# Questions and Answers on a Minibinder for a CpXC Domain-Containing Protein

The target is a CpXC domain-containing protein from Anaerococcus.

Target sequence: MEKREKVFEITCPKCSNKFEKSLPTAIFSLGEQRDEIFQGKFADITCPSCANEFILNYRFAYTDEINLFMIVNDPAFVDKKARLAFSTGLGLIGAERKDELIKHNLRITYDYQALKEKIYIFEAGLDDRVIELMKYFIINSEDFAYKPNQIKDFIFTENKEFYLETVLNVGLKLDFSDILYETILTNYGEFTKKDRSFLVDRTWAENFLKTN

Starting binder sequence: MTFFEYLFEIVFSFSVIFDSKKLLYILIEYFKENGFSNEEIKKLFKKQLKDYGDDEELLKLLF

In silico complex, binder last:
Amino acid sequence: MEKREKVFEITCPKCSNKFEKSLPTAIFSLGEQRDEIFQGKFADITCPSCANEFILNYRFAYTDEINLFMIVNDPAFVDKKARLAFSTGLGLIGAERKDELIKHNLRITYDYQALKEKIYIFEAGLDDRVIELMKYFIINSEDFAYKPNQIKDFIFTENKEFYLETVLNVGLKLDFSDILYETILTNYGEFTKKDRSFLVDRTWAENFLKTN
Amino acid sequence: MTFFEYLFEIVFSFSVIFDSKKLLYILIEYFKENGFSNEEIKKLFKKQLKDYGDDEELLKLLF
């Protein structure tokens, strides 16, 4: 398989030394890089000046041809301008490659935690829009022990479970409710399947429910 | 970075992913429609081609 690599200019976070490194921009689920991502070894950079080791967050596409999804990860996607450019770019690409784009669930992420979560969700055969709605209903339940502003992390994990961590570092494991998943799918499925969003996160779920 | 700089990088990266020269022509035409000169567009291309290790032959073909 042809490697798709790009030379990146990297600034060491410890010593500010600038150096170049060639890194892959197209990652495939059947390649070695999936395991490296989950082991914390993917994009493990050693600064040539000070020997500091760090994980580089950078733009690459992760494609799974078995489960039919593509995630473009880029730290720049925290910026609304970059997200708008992505949406515009897909419009241009769609004029030529619409069939390929439609075949895949297409998402963007801007950090490794989100990337890994999406991979777990799609490998489980689940709809990430429904997952984000589940999270919303769980943390907005009157019976839940914490309020939404107390939640630091709320992520789907490998074992079809949720991990929730509060801003005070209290960790909770939550079991996956098949009943809640199916109820959401029944009540919202006609709206989620029409949704064409690329960034599917907590803000997406809030806005989705205001509209539907 | 500017909106157009992000846009250029995004579409260029997909041209690599899909191995599509046609996407590059679409990108050039879009930038021309938005007021960019051939020299400005060539400069953006040269940066990307250098980073991907591609040669100047593609640049000559496109321009």

Every structure and every effect on binding described here was computed by a structure prediction model, and none was measured.

## Helix 1, the loop after it, and helix 3

What happens to binding when Y6F and F12Y on helix 1, S20D in the loop after it, and D51K on helix 3 are made together?

Result: Binding is predicted to stay about level, so the running best is unchanged. Y6 packs against the target's A76, K81 and A82 and hydrogen-bonds to D79; F6 keeps only K81 and A82. F12 has no steady partner, and Y12 gains little. S20 lightly touches R97, while D20 forms a salt bridge with it. D51 packs on K6 and pairs with V7 through the backbone, but K51 has only light contacts. Gains and losses may offset each other, though this step cannot separate them.

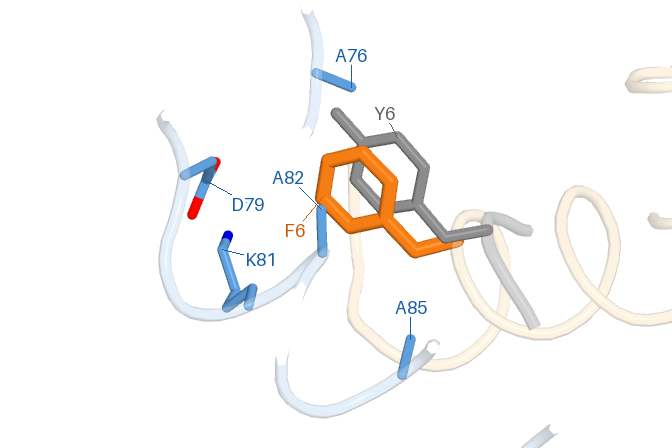
Close-up of Y6F with the target's A76, D79, K81, A82 and A85; the old side chain is gray, the new one orange and the target blue. Throughout, dashed lines are the polar contacts of just the one model drawn; the discussion ignores those that don't recur across predictions.

Do F3Y on helix 1, S20P in the loop, and L23Q and Y30V on helix 2 favour or disfavour binding to the target?

Result: Together they are predicted to disfavour it strongly, and none is kept. In the running best, F3 packs on the target's K81, L84, A85 and T88, L23 on I93 and E96, and Y30 on L92, while S20 lies near R97. The model finds no trustworthy placement for the variant, so there are no new contacts to compare. Three of the edits make an apolar contact residue more polar or smaller, which may contribute, but the blame cannot be divided.

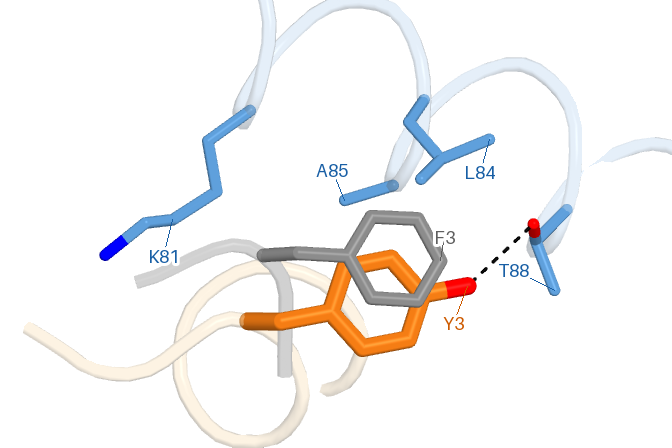
Close-up of F3Y with the target's K81, L84, A85 and T88.

Does the variant with T2S near the start of the chain, L23G on helix 2, and D51E and Y52F on helix 3 weaken or strengthen the association with the target?

Result: It is predicted to weaken it greatly, and the running best stands. T2 only grazes the target's K81, and S2 loses even that. L23 packs on I93 and E96; G23, with no side chain, reaches neither. E51 keeps D51's contacts with K6 and V7 and adds a salt bridge to K6. Y52 packs on E5 and K6, F52 on R4 and K6. The lost contact at position 23 is a plausible contributor, but the edits came together.

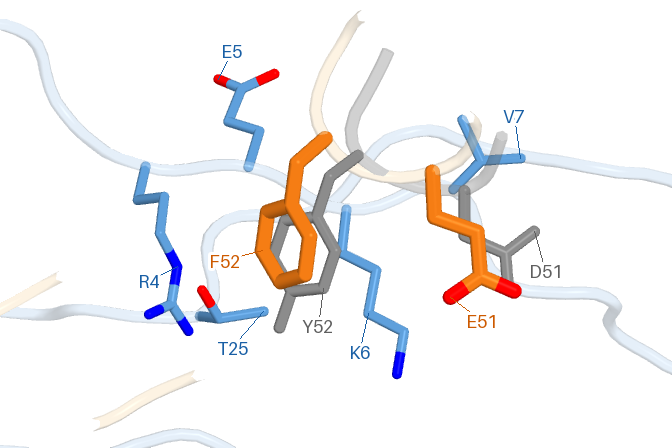
Close-up of Y52F and D51E with the target's R4, E5, K6, V7 and T25.

## Helix 2 and the start of the chain

What happens to binding in the I26R variant, changed in the middle of helix 2?

Result: It is expected to go down, and I26 stays. I26 packs on the target's L92 and E96. R26 still packs on L92 but no longer on E96, and the neighbouring L23 lets go of E96 too. Arginine could in principle attract the acidic E96, yet no salt bridge appears in the model. A likely reason for the drop is that a long, charged side chain suits the apolar L92 less well than isoleucine does.

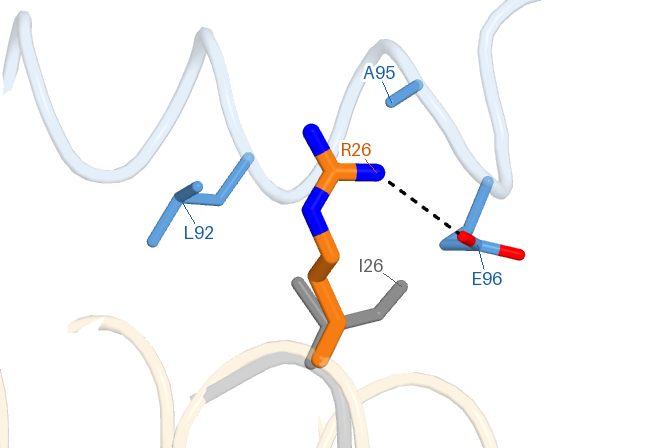
Close-up of I26R with the target's L92, A95 and E96.

Does Y6Q, on the first turns of helix 1, favour or disfavour binding to the target?

Result: It is predicted to disfavour it strongly, and Y6 is retained. Y6 packs on the target's A76, K81 and A82 and hydrogen-bonds to D79. Q6 touches only A82. Elsewhere, L7 loses A85 and I26 loses L92, while F12, V16 and L58 gain contacts with the target's M1. This is a single edit, so the loss belongs to it. Glutamine is polar but lacks an aromatic ring, which probably leaves this patch poorly covered.

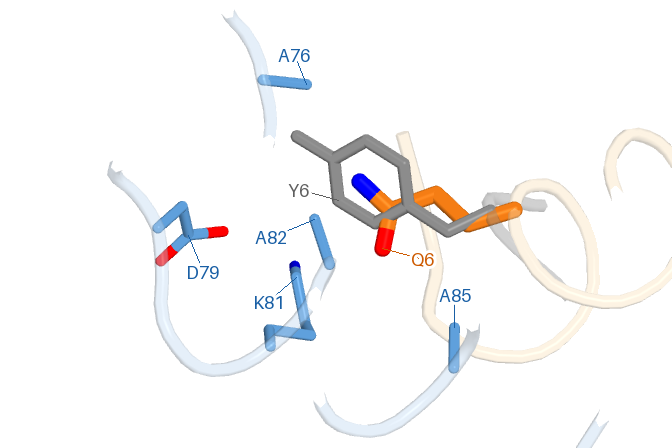
Close-up of Y6Q with the target's A76, D79, K81, A82 and A85.

Does the M1Q variant, altered at the binder's first residue, weaken or strengthen the association with the target?

Result: It is predicted to do neither, so M1 remains in the running best. M1 reaches the target's K81 through a hydrogen bond from its own backbone, and Q1 makes the same bond. Because the side chain is not the part in contact, swapping it would be expected to matter little. V16 does lose its backbone hydrogen bond to R4, evidently without much cost.

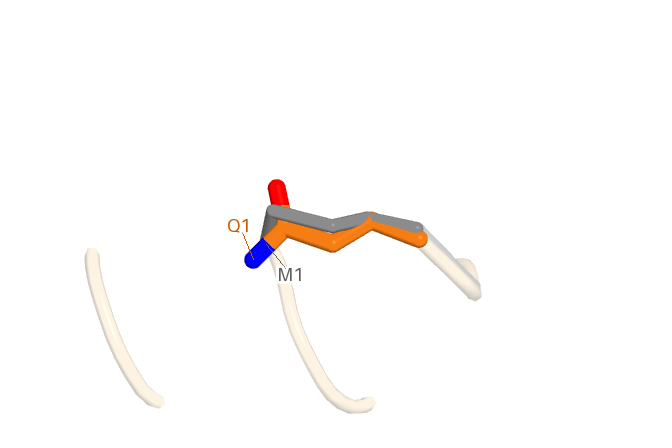
Close-up of M1Q, where no target residue is close enough to be drawn.

## From helix 1 across to helix 3

What happens to binding when L7M on helix 1, K22Q on helix 2, and D51A and Y52L on helix 3 are combined?

Result: It is predicted to drop sharply, and none of the edits is carried forward. In the running best, L7 packs on the target's A85 and T88, K22 forms a salt bridge with E96, D51 packs on K6 and pairs with V7, and Y52 packs on E5 and K6. The variant has no reliable modelled position, so its contacts cannot be read. Two charged side chains facing opposite charges are removed, which may hurt, but no single edit can be held responsible.

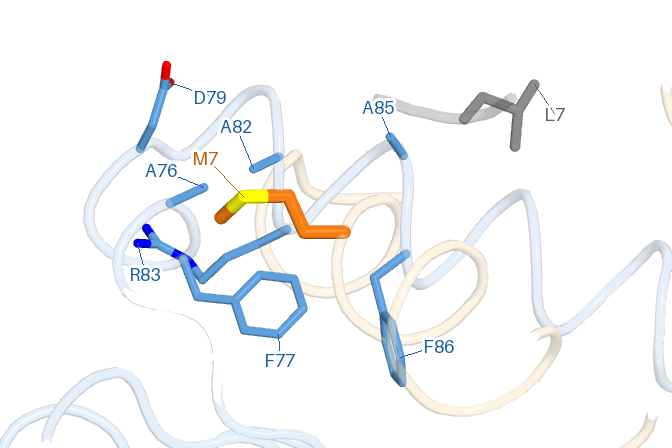
Close-up of L7M, with the variant laid onto the earlier design's pose, and the target's A76, F77, D79, A82, R83, A85 and F86.

Do V11I on helix 1 and D51N on helix 3 favour or disfavour binding to the target?

Result: The pair is predicted to disfavour it, and the running best is kept. I11 packs on the target's G89 just as V11 does. N51 likewise keeps D51's packing on K6 and its backbone pairing with V7. Losses appear elsewhere: F3 leaves K81, and F14 leaves M70 and V72. Asparagine also gives up the negative charge beside the positive K6, a possible part of the cost, but the contacts do not settle which edit matters.

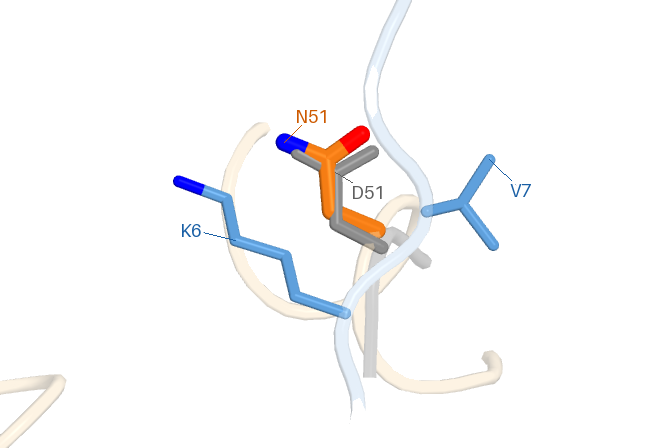
Close-up of D51N with the target's K6 and V7.

Does the L23F variant, enlarged on helix 2, weaken or strengthen the association with the target?

Result: It is predicted to do neither, and L23 stays. L23 packs on the target's I93 and E96; F23 holds both and adds R97. Meanwhile F18 gives up I93 and E100 but picks up M70, and K22 stops packing on E96. The larger ring may simply trade its own added contact for those its neighbours lose.

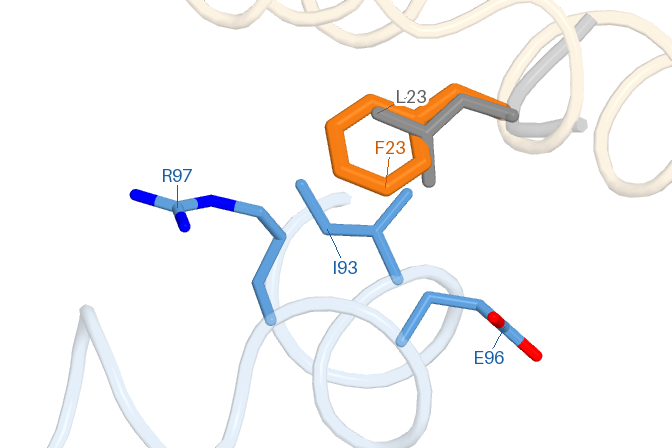
Close-up of L23F with the target's I93, E96 and R97.

What happens to binding when I10Y on helix 1 is paired with L23S on helix 2?

Result: It is expected to stay about where it was, so neither edit is adopted. I10 packs on the target's A85 and F86. Y10 spreads further, adding R59, F77 and A82 and a hydrogen bond to D74. L23 packs on I93 and E96, whereas the small, polar S23 only brushes I93. The gain at position 10 may cover the loss at position 23, but neither edit is tested alone.

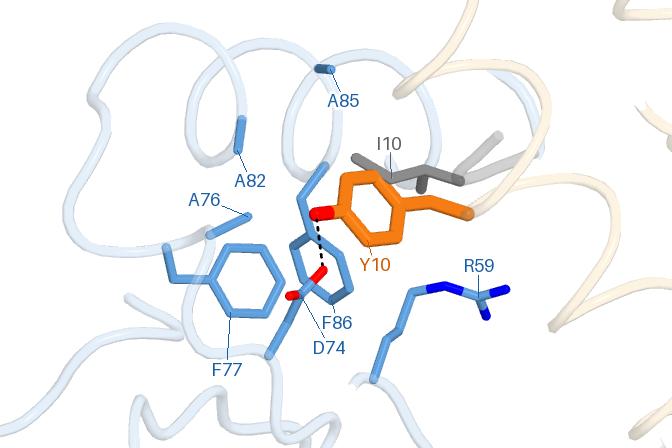
Close-up of I10Y with the target's R59, D74, A76, F77, A82, A85 and F86.

Do L23G, I26R and Y30F on helix 2, together with Y52F on helix 3, favour or disfavour binding to the target?

Result: They are predicted to disfavour it strongly, and the running best is untouched. L23 packs on the target's I93 and E96, I26 on L92 and E96, Y30 on L92, and Y52 on E5 and K6. No dependable placement emerges for the variant, so the new contacts are unknown. I26R alone is already predicted to cost binding, so it may share in this larger loss, with the rest unassigned.

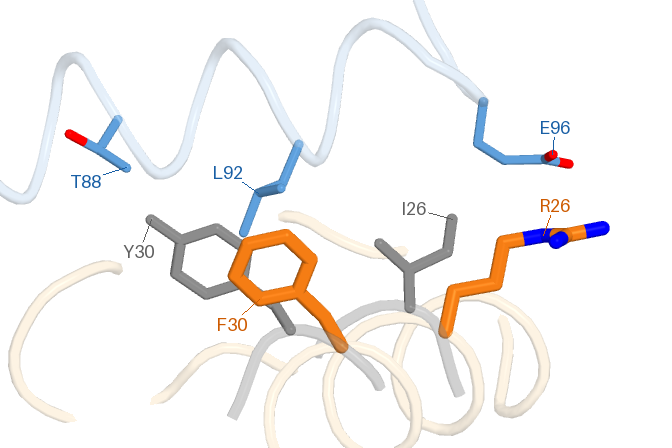
Close-up of Y30F and I26R, with the variant laid onto the earlier design's pose, and the target's T88, L92 and E96.

## The end of helix 1 and the loop beyond it

Does the I17M variant, near the end of helix 1, weaken or strengthen the association with the target?

Result: Neither, according to the prediction, and I17 is kept. I17 lies lightly against the target's R4, A61 and M70. M17 packs more firmly on M70 and forms a backbone hydrogen bond to R4. Against that, F3 loses K81 and F14 loses M70 and V72. Both side chains are apolar, which fits the small change.

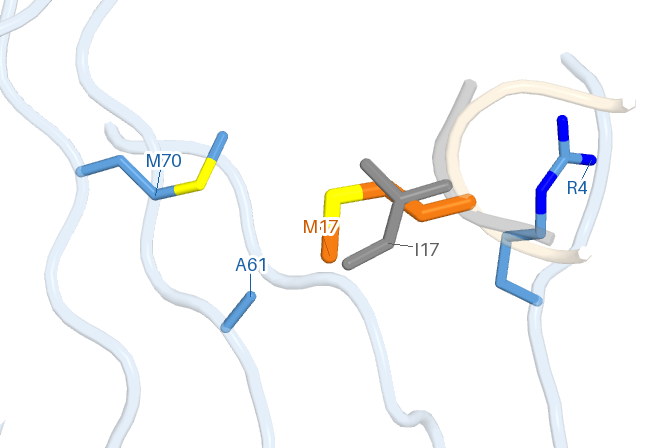
Close-up of I17M with the target's R4, A61 and M70.

What happens to binding in the S20D variant, altered in the loop between helices 1 and 2?

Result: It is predicted to go up, and S20D joins the running best. S20 barely meets the target's R97, while D20 packs on it and forms a salt bridge. The acid also sits near E96, a like charge that should be unfavourable, and F14 loses M70 and V72. Since this edit stands alone, the gain is its own, and the attraction between D20 and R97 is the likeliest source.

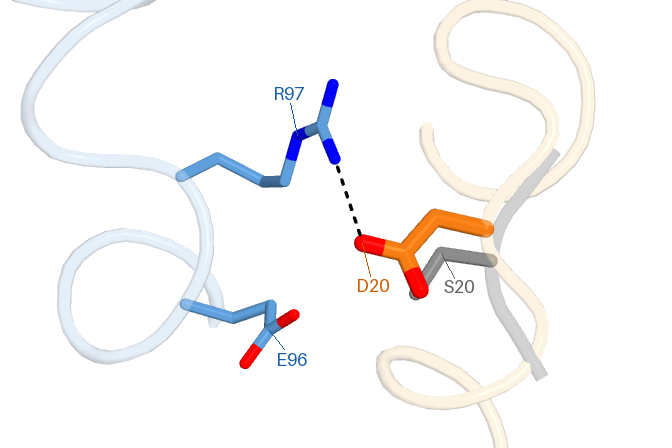
Close-up of S20D with the target's E96 and R97.

Do S13I and V16Q on helix 1, Y52F on helix 3 and D55S in the loop near the chain's end favour or disfavour binding to the target?

Result: Together they are predicted to favour it, and all four are carried forward. S13 grazes the target's R59; I13 packs on R59, F60 and V72. V16 packs on M1 and R4, with a backbone hydrogen bond to R4. Q16 keeps that bond and adds one to T25. F52 holds K6 but not E5, and position 55 has no steady contact either way. The new contacts at 13 and 16 may explain the gain, though the edits are not separated.

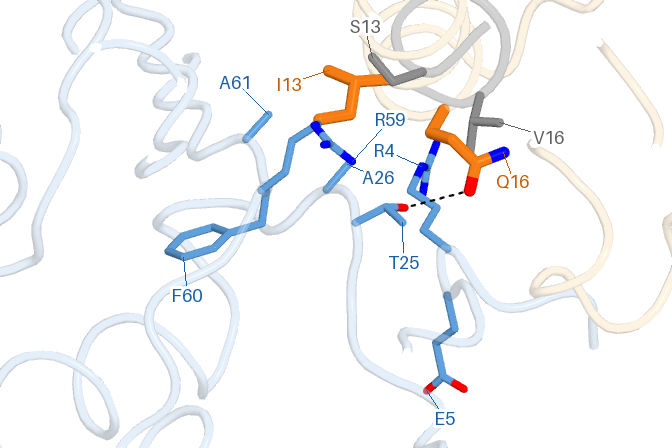
Close-up of V16Q and S13I with the target's R4, E5, T25, A26, R59, F60 and A61.

Does the variant with Y6F, Q16L and F18L on helix 1 and D19H in the following loop weaken or strengthen the association with the target?

Result: It is predicted to weaken it greatly, and the running best stays. F6 keeps Y6's packing on the target's A76, K81 and A82. L16 still packs on R4 but loses Q16's hydrogen bonds to R4 and T25. L18 keeps R97 and E100 but drops F18's contacts with M70 and L101. D19 only skims R4, while H19 hydrogen-bonds to it. The contacts lost at 16 and 18 are likely contributors, with their shares unknown.

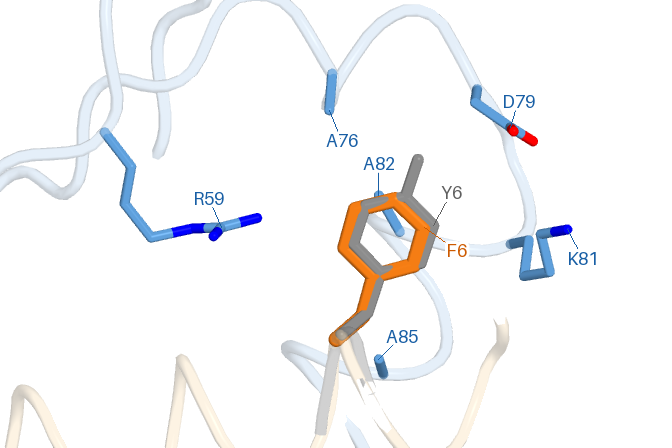
Close-up of Y6F with the target's R59, A76, D79, K81, A82 and A85.

## The two ends of the interface, and helix 2 again

What happens to binding when Y6H on helix 1 is combined with D54Q in the loop after helix 3?

Result: It is predicted to go up, and both edits enter the running best. Y6 packs on the target's A76, K81 and A82. H6 keeps only A82 but gains hydrogen bonds to R59, one from its backbone. D54 sits near E2, acid beside acid; Q54 is neutral and hydrogen-bonds to E2. Removing that repulsion probably helps, but the step does not show how much each edit adds.

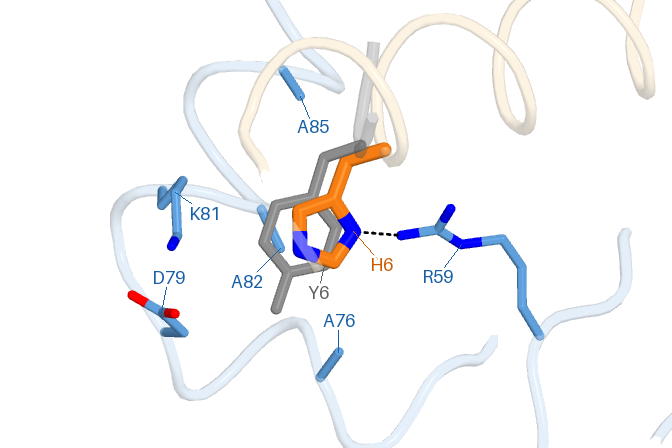
Close-up of Y6H with the target's R59, A76, D79, K81, A82 and A85.

Does I26R on helix 2, now made in the improved running best, favour or disfavour binding to the target?

Result: It is predicted to do neither, so I26 remains. As in the earlier background, R26 keeps the target's L92 and loses E96. This time K22 also loses its packing and salt bridge with E96, while D20 is no longer close to that same acid. Relief from the D20 and E96 repulsion may soften the cost, but the contacts do not fully explain why the edit is milder here.

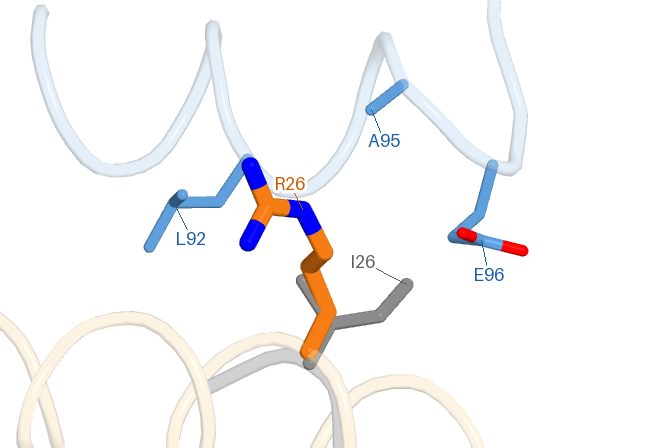
Close-up of I26R with the target's L92, A95 and E96.

Does the variant with T2W near the start of the chain and F14L on helix 1 weaken or strengthen the association with the target?

Result: It is predicted to weaken it, and neither edit is kept. T2 barely meets the target's K81, whereas W2 packs on K81 and A82. F14 packs on M70, V72, L90, I93 and L101; L14 keeps only L90 and I93. F18 also loses M70 and I93. The smaller, non-aromatic leucine probably fills this pocket less well, outweighing what W2 gains, though the two edits were not tried apart.

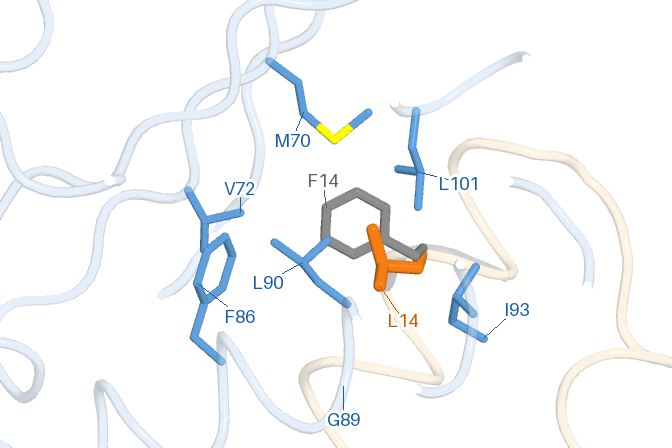
Close-up of F14L with the target's M70, V72, F86, G89, L90, I93 and L101.

## The whole interface

The overall best design is the running best after Y6H and D54Q. It carries S20D, S13I, V16Q, Y52F, D55S, Y6H and D54Q, and its predicted binding is far better than the start's.

Final binder sequence: MTFFEHLFEIVFIFSQIFDDKKLLYILIEYFKENGFSNEEIKKLFKKQLKDFGQSEELLKLLF

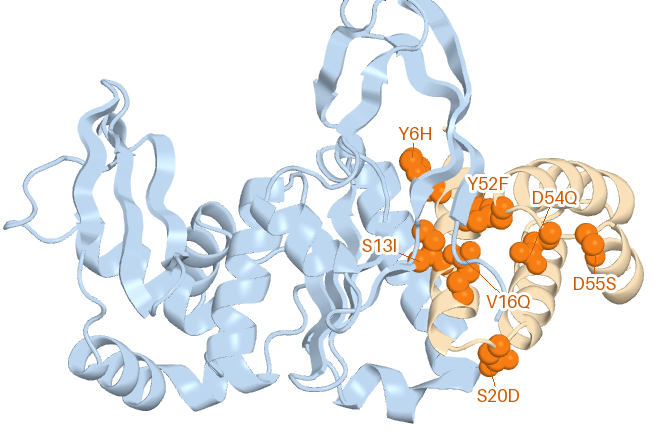
The whole final complex, with the target pale blue, the binder pale orange, and the side chains that differ from the start shown as orange spheres.

What does this target want from a binder?

The predictions favour an apolar face on helix 1. F3, L7, I10, F14 and F18 cover the target's A85, T88, I93, M70 and L101, among others. Leucine at 14 or 18 loses contacts, and both appear only in variants that fare worse, though always with other edits. On helix 2, I26 and Y30 meet L92. Arginine at 26 never helps, and its cost depends on the background. Position 23 tolerates phenylalanine.

Around that face, polar groups need matching partners. The clearest case is an acid at position 20, facing R97. Position 6 appears to want a ring that can also hydrogen-bond: glutamine there is costly by itself, while histidine arrives in a gain shared with D54Q. Glutamine at 16, reaching T25, and isoleucine at 13, beside R59, also come from a shared gain. K22 pairs with E96, and D51 sits well beside K6; no replacement tried at 51 brings an improvement.

What to avoid, then, is acid placed near E2, small or polar side chains in place of the large apolar ones, and trust in any single edit whose effect was only seen in company.